# Mutating a minibinder against the acyl-coenzyme A thioesterase THEM4

Target sequence: MNPLASTANRCFVCGNGNPIGLNVRFRLDGDVCRAEFTPGEAHVGYDGVTHGGILFSLLDDVMANYVFLRGERCYTAKAEVRYRAALPVGIRVALEGRQVRRKGRLVVLQGRVIRADTDEVVAEATGSFMVEDQQEHKGMVERARPPGAI

Starting binder: NVDSDGNVIVDEQFRFMFLTTMEALRNIRDVFEAEVRRGDYDSDDIDFYLNAVDIFYDHLRYVAPRLYSRSERRRLRRAIDDLERLIRREQ

Folding the sequences together gives this model.
Amino acid sequence: MNPLASTANRCFVCGNGNPIGLNVRFRLDGDVCRAEFTPGEAHVGYDGVTHGGILFSLLDDVMANYVFLRGERCYTAKAEVRYRAALPVGIRVALEGRQVRRKGRLVVLQGRVIRADTDEVVAEATGSFMVEDQQEHKGMVERARPPGAI
Amino acid sequence: NVDSDGNVIVDEQFRFMFLTTMEALRNIRDVFEAEVRRGDYDSDDIDFYLNAVDIFYDHLRYVAPRLYSRSERRRLRRAIDDLERLIRREQ
């Protein structure tokens, strides 16, 4: 298990310690970070459709967890999301996160939310993440995420 | 809160963010310069580095004024400007 995963205990998406969290469990499958999620009534935005913010949070976290599960910490520097289709609550989705390119501490990842029943991509994102060196923070801040790295 | 020089004293999380950003920028510059020395880059690499510069300028423009001191903002700007200049020389 990734030793850095314990620092995300309060994460809205994957934290076990967040009482309103989505409780998503991420894993690495080769070079792809994967998880599953089924939005419920609490995640509705409009007319039984999953709120776009929920979809974005899933996309951000599947990309970030690609980095976390490889033993690094990061924060989101920039992300762009495209909503391709409405996702009714109650529909199971697969989440995929992949590295597109990396140079030094800047890594670009792609995330996708895919309906499990149709294989349709309902949302996708590209994110730029700043990777942190643990030694840079030993005397100051523990492994908590910065405010801008959801 | 402000320090004795009038600079805003920010949460440790934001100071952590500044330090992490500066280290990432320095690291990216080091990687870029090594690729140039080796001749091991193409136009896609140059485009990646220019996009990285844009990300750092966005951080400077939209994040830094609220979180970083004047001297920190000046240091960040200078580092970004220097990196951009080096990259554009290779276009």

All structures and effects on binding described here come from computer prediction, and none has been measured at the bench.

## The helices and the N-terminal segment

Design 1 makes the binder mutations Glu12Leu/Asp44Leu/Phe56Gln. Glu12 has no stable contact, the Asp44 backbone hydrogen-bonds to target Arg101, and Phe56 rests on target Met130. Computed binding drops far below that of the starting binder, which remains the incumbent. No reliable pose emerges. A polar glutamine may suit the methionine poorly, but the mutations cannot be separated.

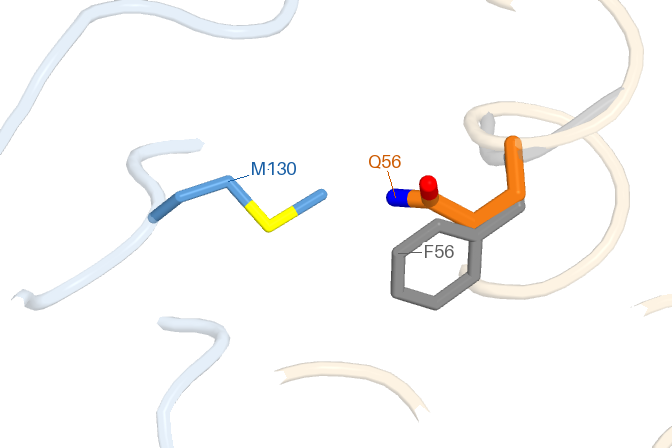
Phe56Gln laid onto the earlier pose near target Met130, with the old side chain gray, the new one orange and target residues blue. The close-ups each come from a single predicted structure, whose polar contacts are dashed; a bond that most other predictions lack is treated as absent in the text.

Design 2 is Asn27Ser, in helix 1, where the asparagine lies against the target's Gly104 and Arg105 and hydrogen-bonds to the Arg105 backbone. Predicted affinity rises, and this becomes the incumbent. Serine keeps those contacts while the pose shifts, and binder Thr20 trades packing against target Glu132 for a hydrogen bond to it. A smaller polar side chain may fit more easily against this target loop.

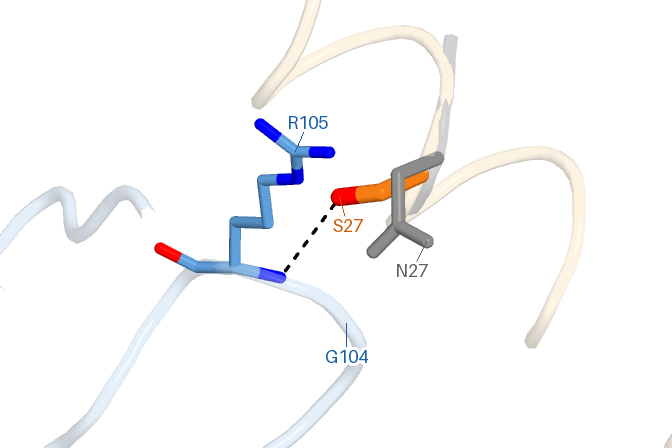
Asn27Ser beside target Gly104 and Arg105, with the old binder laid onto the new pose.

Design 3, Val8Ile/Val10Ile/Met17Ser, changes binder strand 2 and the loop after it, at positions with no steady hold on the target. The result is a predicted gain, and all three mutations carry forward. The new residues make no steady contact either, so the cause is unclear. The binder resettles: its Glu23 and Asp44 form salt bridges with target Arg105 and Arg101, and its Val31 meets target Lys103, while its hydrogen bonds to target Tyr75 and Glu132 disappear.

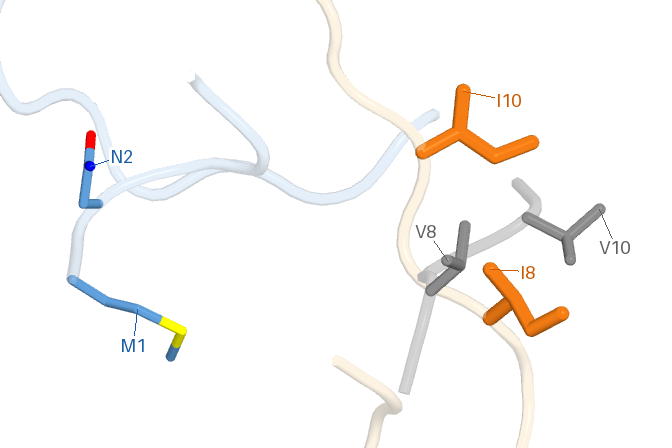
Val8Ile and Val10Ile, with target Met1 and Asn2.

Design 4, Phe56Ala, removes the helix 2 ring that lies on target Met130. Computed binding goes down sharply. Alanine makes no steady contact, and in the shifted pose binder Ala24 also leaves Met130 and binder Asp44 loses its salt bridge. This lone mutation suggests that a large nonpolar group here helps seat the binder, which also fits the glutamine result in design 1.

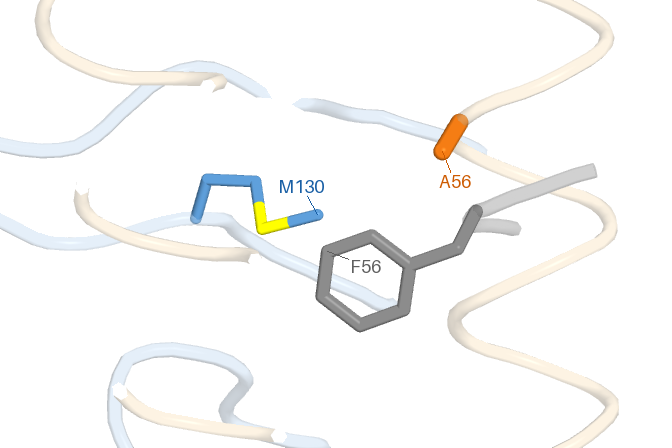
Phe56Ala, with target Met130.

In design 5, Phe16Gly/Glu23Phe/Asn51Ala, the outgoing residues all touch the target: Phe16 sits on its Tyr75, Glu23 pairs with its Arg105, and Asn51 hydrogen-bonds to its Lys78 and Ser128. The predicted loss is large, with no dependable pose to inspect. Aromatic packing, charge pairing and hydrogen bonding are removed together, and any of them could matter.

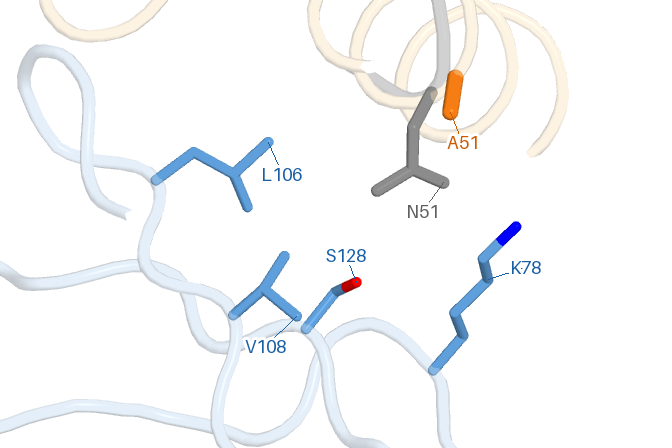
Asn51Ala laid onto the earlier pose, with target Lys78, Leu106, Val108 and Ser128.

Design 6 is Glu35Ala/Tyr49Trp/Ala52Tyr. Glu35 forms a salt bridge with target Lys103, Tyr49 leans on the same lysine, and Ala52 only grazes target Leu106. Predicted affinity falls steeply, and the binder cannot be placed with confidence. The lost charge pair or crowding by the larger rings could be responsible.

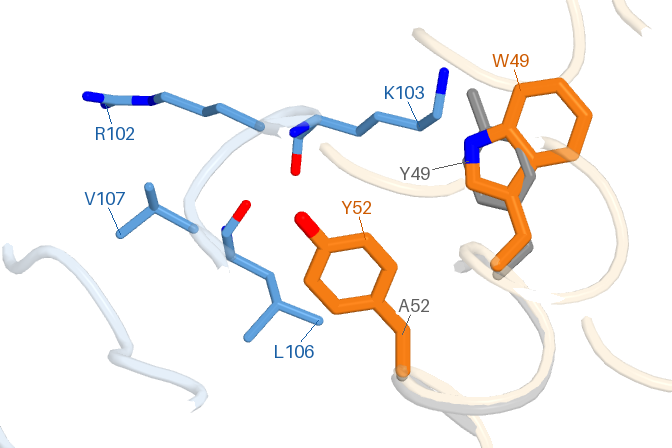
Ala52Tyr and Tyr49Trp laid onto the earlier pose, with target Arg102, Lys103, Leu106 and Val107.

## The binder's loop and its flanking residues

Design 7 combines Glu12Lys/Phe16Met/Ile28Glu. In the incumbent, Glu12 touches target Ala144 and hydrogen-bonds to its backbone, Phe16 meets target Tyr75, and Ile28 meets target Leu106. The variant scores below the incumbent in predicted binding. Lys12 and Met16 find no steady partner, while Glu28 hydrogen-bonds to the target backbone at Arg105 and Leu106. The shift also brings binder Glu23 near the like-charged target Asp133. The new polar contacts apparently do not make up for that and the lost packing.

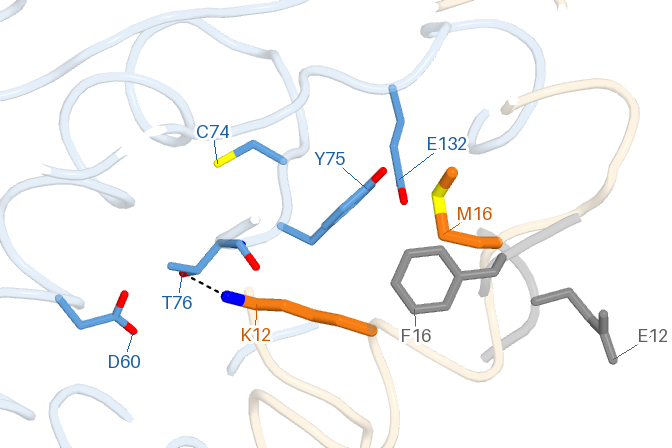
Glu12Lys and Phe16Met near target Asp60, Cys74, Tyr75, Thr76 and Glu132, with the old binder laid onto the new pose.

Design 8, Thr20Tyr, replaces a helix 1 residue that just brushes target Arg105. Computed binding is about level, so the incumbent stays. The tyrosine reaches the target's Tyr75, Arg105, Met130 and Glu132 and hydrogen-bonds to its Val131 backbone. However, the pose also moves binder Arg15 close to target Arg145, and repulsion there may offset the added contact.

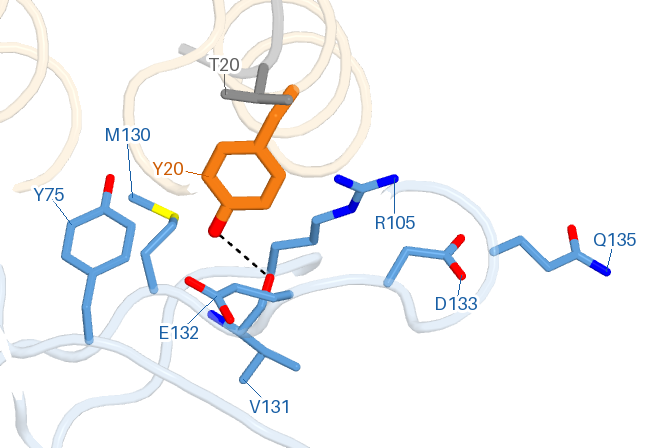
Thr20Tyr among target Tyr75, Arg105, Met130, Val131, Glu132, Asp133 and Gln135.

Design 9 is Asp11His, at a strand 2 position in marginal contact with target Pro3. Predicted affinity holds roughly steady, and the mutation is not kept. The pose shifts and histidine finds no stable partner, so neither residue seems to contribute much.

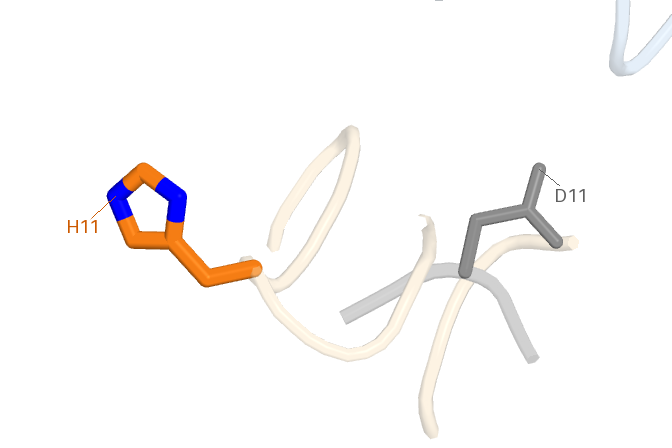
Asp11His with the old binder laid onto the new pose and no target residue close enough to draw.

Design 10, Arg15Phe, changes a loop residue that hardly reaches target Ala144. There is no clear predicted gain or loss, and the incumbent stands. The ring settles against target Arg73 and Glu132 in a shifted pose, but these charged, flexible neighbors may offer it little burial.

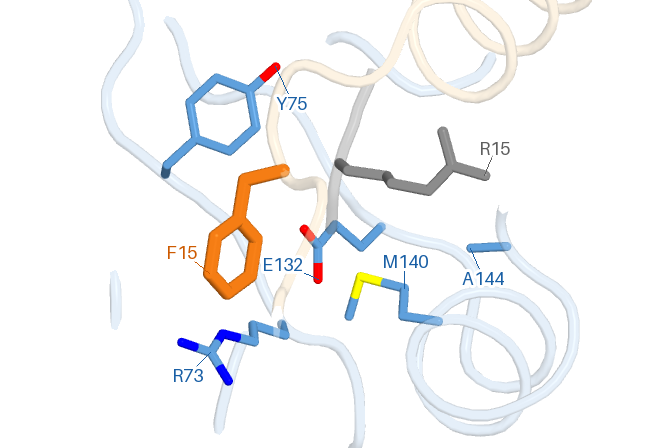
Arg15Phe, with target Arg73, Tyr75, Glu132, Met140 and Ala144.

Design 11 is Glu12Gly/Arg15Pro/Thr20Tyr. Glu12 hydrogen-bonds to and touches target Ala144, while Arg15 and Thr20 only skim target Ala144 and Arg105, respectively. Computed binding goes up, making this the incumbent. Gly12 has no steady contact, Pro15 lies on target Tyr75, and Tyr20 fits against target Arg105 and Glu132 with a hydrogen bond to the Val131 backbone.

Thr20Tyr alone made no difference, so the loop mutations seem to be needed, with or without it. Glycine allows unusual backbone angles and proline restricts them, which may reshape the loop. Replacing Arg15 also removes the possible repulsion seen in design 8.

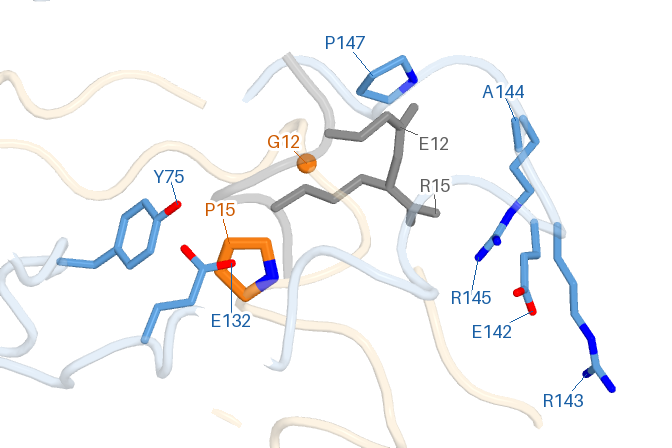
Glu12Gly and Arg15Pro, with target Tyr75, Glu132, Glu142, Arg143, Ala144, Arg145 and Pro147.

## Across from the target's strands

Design 12 makes Asp3Pro/Pro15Leu/Ala52Ser. Asp3, in binder strand 1, has no steady contact, Pro15 rests on target Tyr75, and Ala52 lightly touches target Leu106. A large predicted loss follows. The pose shifts and Leu15 loses the tyrosine, while Pro3 stays clear of the target and Ser52 still grazes the leucine. A changed loop shape or a strand disrupted by proline could explain it.

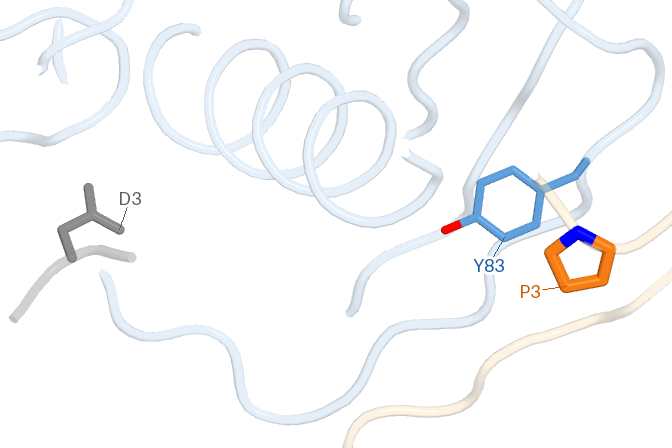
Asp3Pro near target Tyr83, with the old binder laid onto the new pose.

Design 13, Asp11Tyr, replaces an aspartate that now has no stable contact with the target. It scores above the incumbent in predicted binding and takes its place. Tyr11 packs against target Lys78, and binder Asp54 gains a salt bridge to that lysine. The ring may support the lysine's hydrocarbon stem and position its charged tip. Histidine gave no gain on an earlier background, so simply removing the acid is probably not enough.

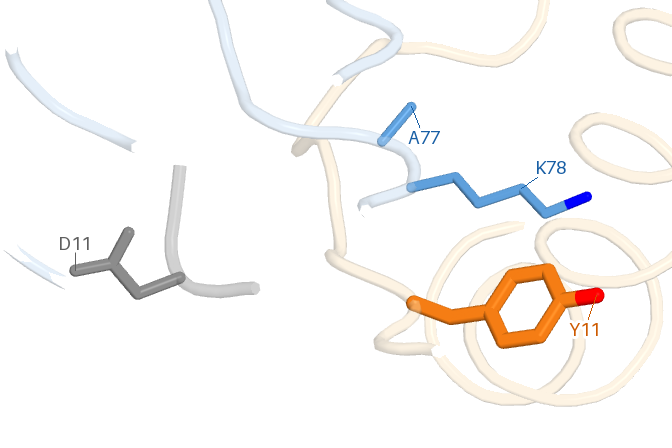
Asp11Tyr beside target Ala77 and Lys78, with the old binder laid onto the new pose.

Design 14 is Ile55Lys, in helix 2, where isoleucine nestles among the target's Ala77, Lys78 and Leu106. Predicted affinity falls a long way, and no trustworthy pose remains. The mutation probably forces a charge into a largely nonpolar patch, right beside a target lysine of the same sign.

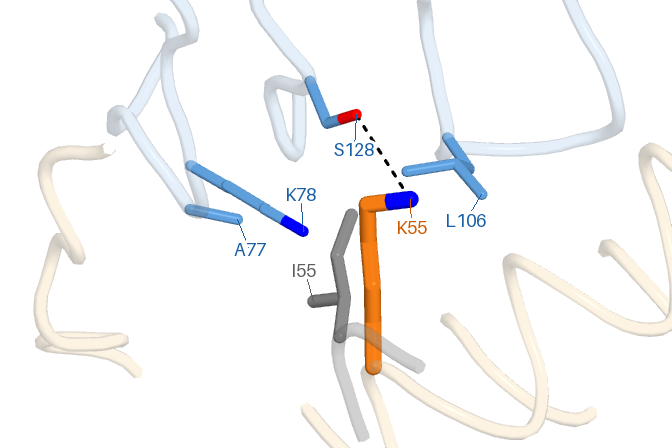
Ile55Lys, with target Ala77, Lys78, Leu106 and Ser128.

Design 15, Phe48Val, shrinks a helix 2 residue that spans the target's Arg101, Arg102, Lys103, Leu106 and Val108. Computed binding is essentially unchanged, and the incumbent is retained. Valine still reaches Arg101, Lys103 and Val108. Elsewhere, binder Ile55 loses target Leu106, but binder Asp42 pairs with target Arg101 and new contacts form with target Val141. A smaller hydrophobic residue seems adequate, perhaps helped by these adjustments.

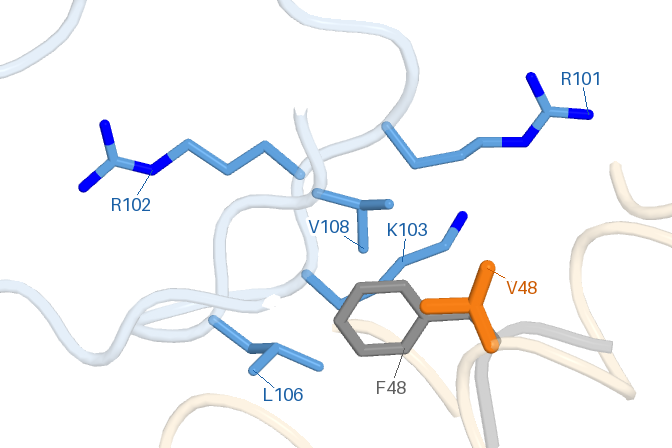
Phe48Val, with target Arg101, Arg102, Lys103, Leu106 and Val108.

## Helix 1 and the target's Arg105 region

Design 16 is Ala24Pro, where the alanine sits against target Arg105. Computed binding goes down. Proline keeps that contact and adds target Met130, but binder Tyr20 loses its hold on Arg105 and its hydrogen bond to the target's Val131 backbone. Proline cannot donate a helical hydrogen bond, so it may distort the turn that positions Tyr20.

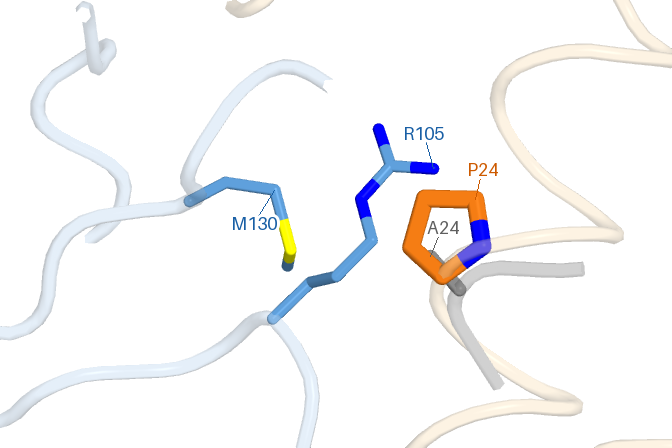
Ala24Pro, with target Arg105 and Met130.

Design 17 is Ile8Pro/Phe16His/Tyr20Glu. By now Ile8 pairs backbone to backbone with target Val81 and touches target Tyr83, and Phe16 lies on target Tyr75 and Met130. Tyr20 contacts the target's Arg105, Glu132 and Asp133 and the backbone of its Val131. The outcome is a predicted loss. Pro8 and His16 make no steady contact, and binder Tyr11 leaves target Lys78. Glu20 forms a salt bridge with Arg105 but sits near the negative Asp133. Broken strand pairing, lost ring packing and repulsion may all contribute.

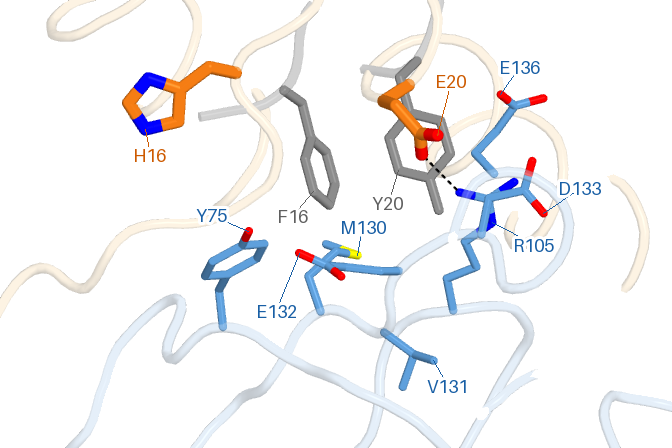
Tyr20Glu and Phe16His, with target Tyr75, Arg105, Met130, Val131, Glu132, Asp133 and Glu136.

Design 18, Ile28Val, trims a side chain that rests on target Leu106. Predicted affinity stays about the same, so the incumbent remains. Valine makes only glancing contact with the target's Lys103, Gly104 and Leu106, suggesting that close packing here is not essential.

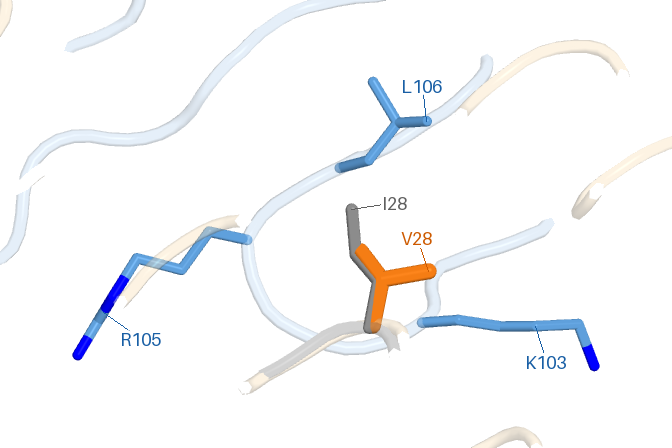
Ile28Val, with target Lys103, Arg105 and Leu106.

## What the predictions favor against THEM4

The best binder is design 13, carrying Val8Ile/Val10Ile/Asp11Tyr/Glu12Gly/Arg15Pro/Met17Ser/Thr20Tyr/Asn27Ser. Its predicted binding is far above that of the start, and its interface is modelled with confidence.

Final binder: NVDSDGNIIIYGQFPFSFLYTMEALRSIRDVFEAEVRRGDYDSDDIDFYLNAVDIFYDHLRYVAPRLYSRSERRRLRRAIDDLERLIRREQ

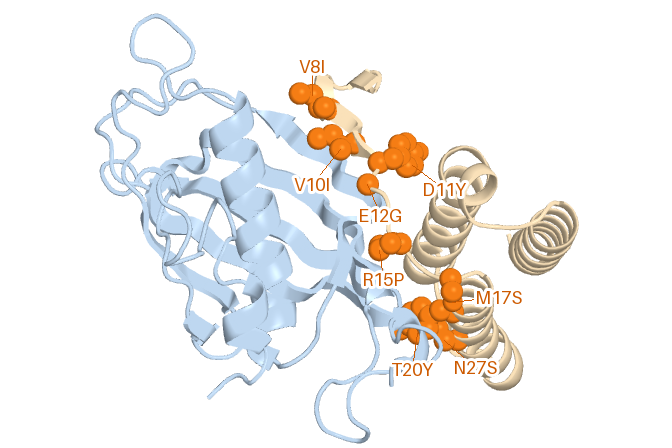
The final complex, with the target pale blue, the binder pale orange and side chains that differ from the start as orange spheres.

The predictions favor nonpolar cover for the target's strands, most clearly from binder Phe56 on target Met130 and binder Ile55 among target Ala77, Lys78 and Leu106. Binder Phe14, Pro15 and Phe16 extend that cover to target Tyr75. Binder positions 28 and 48 each tolerate valine.

In the final model, binder Ile8, Ile10 and Gly12 pair their backbones with target Val81, Ala79 and Ala77, like an extra strand of the sheet. Beside them, tyrosine is favored at binder position 11, against target Lys78. In helix 1, serine is favored at position 27, and tyrosine at position 20 in company with the altered loop.

Acidic binder residues meet the target's positive charges: Glu35 and Asp45 at Lys103, Asp44 and Asp45 at Arg101, and Asp54 at Lys78. None was mutated alone, so their individual value is uncertain.

The predictions argue against a small residue at binder position 56, a positive charge at 55 and proline at 24. Evidence from combined mutations also cautions against proline in the binder's strands, replacing Phe16, and placing acids near target Asp133.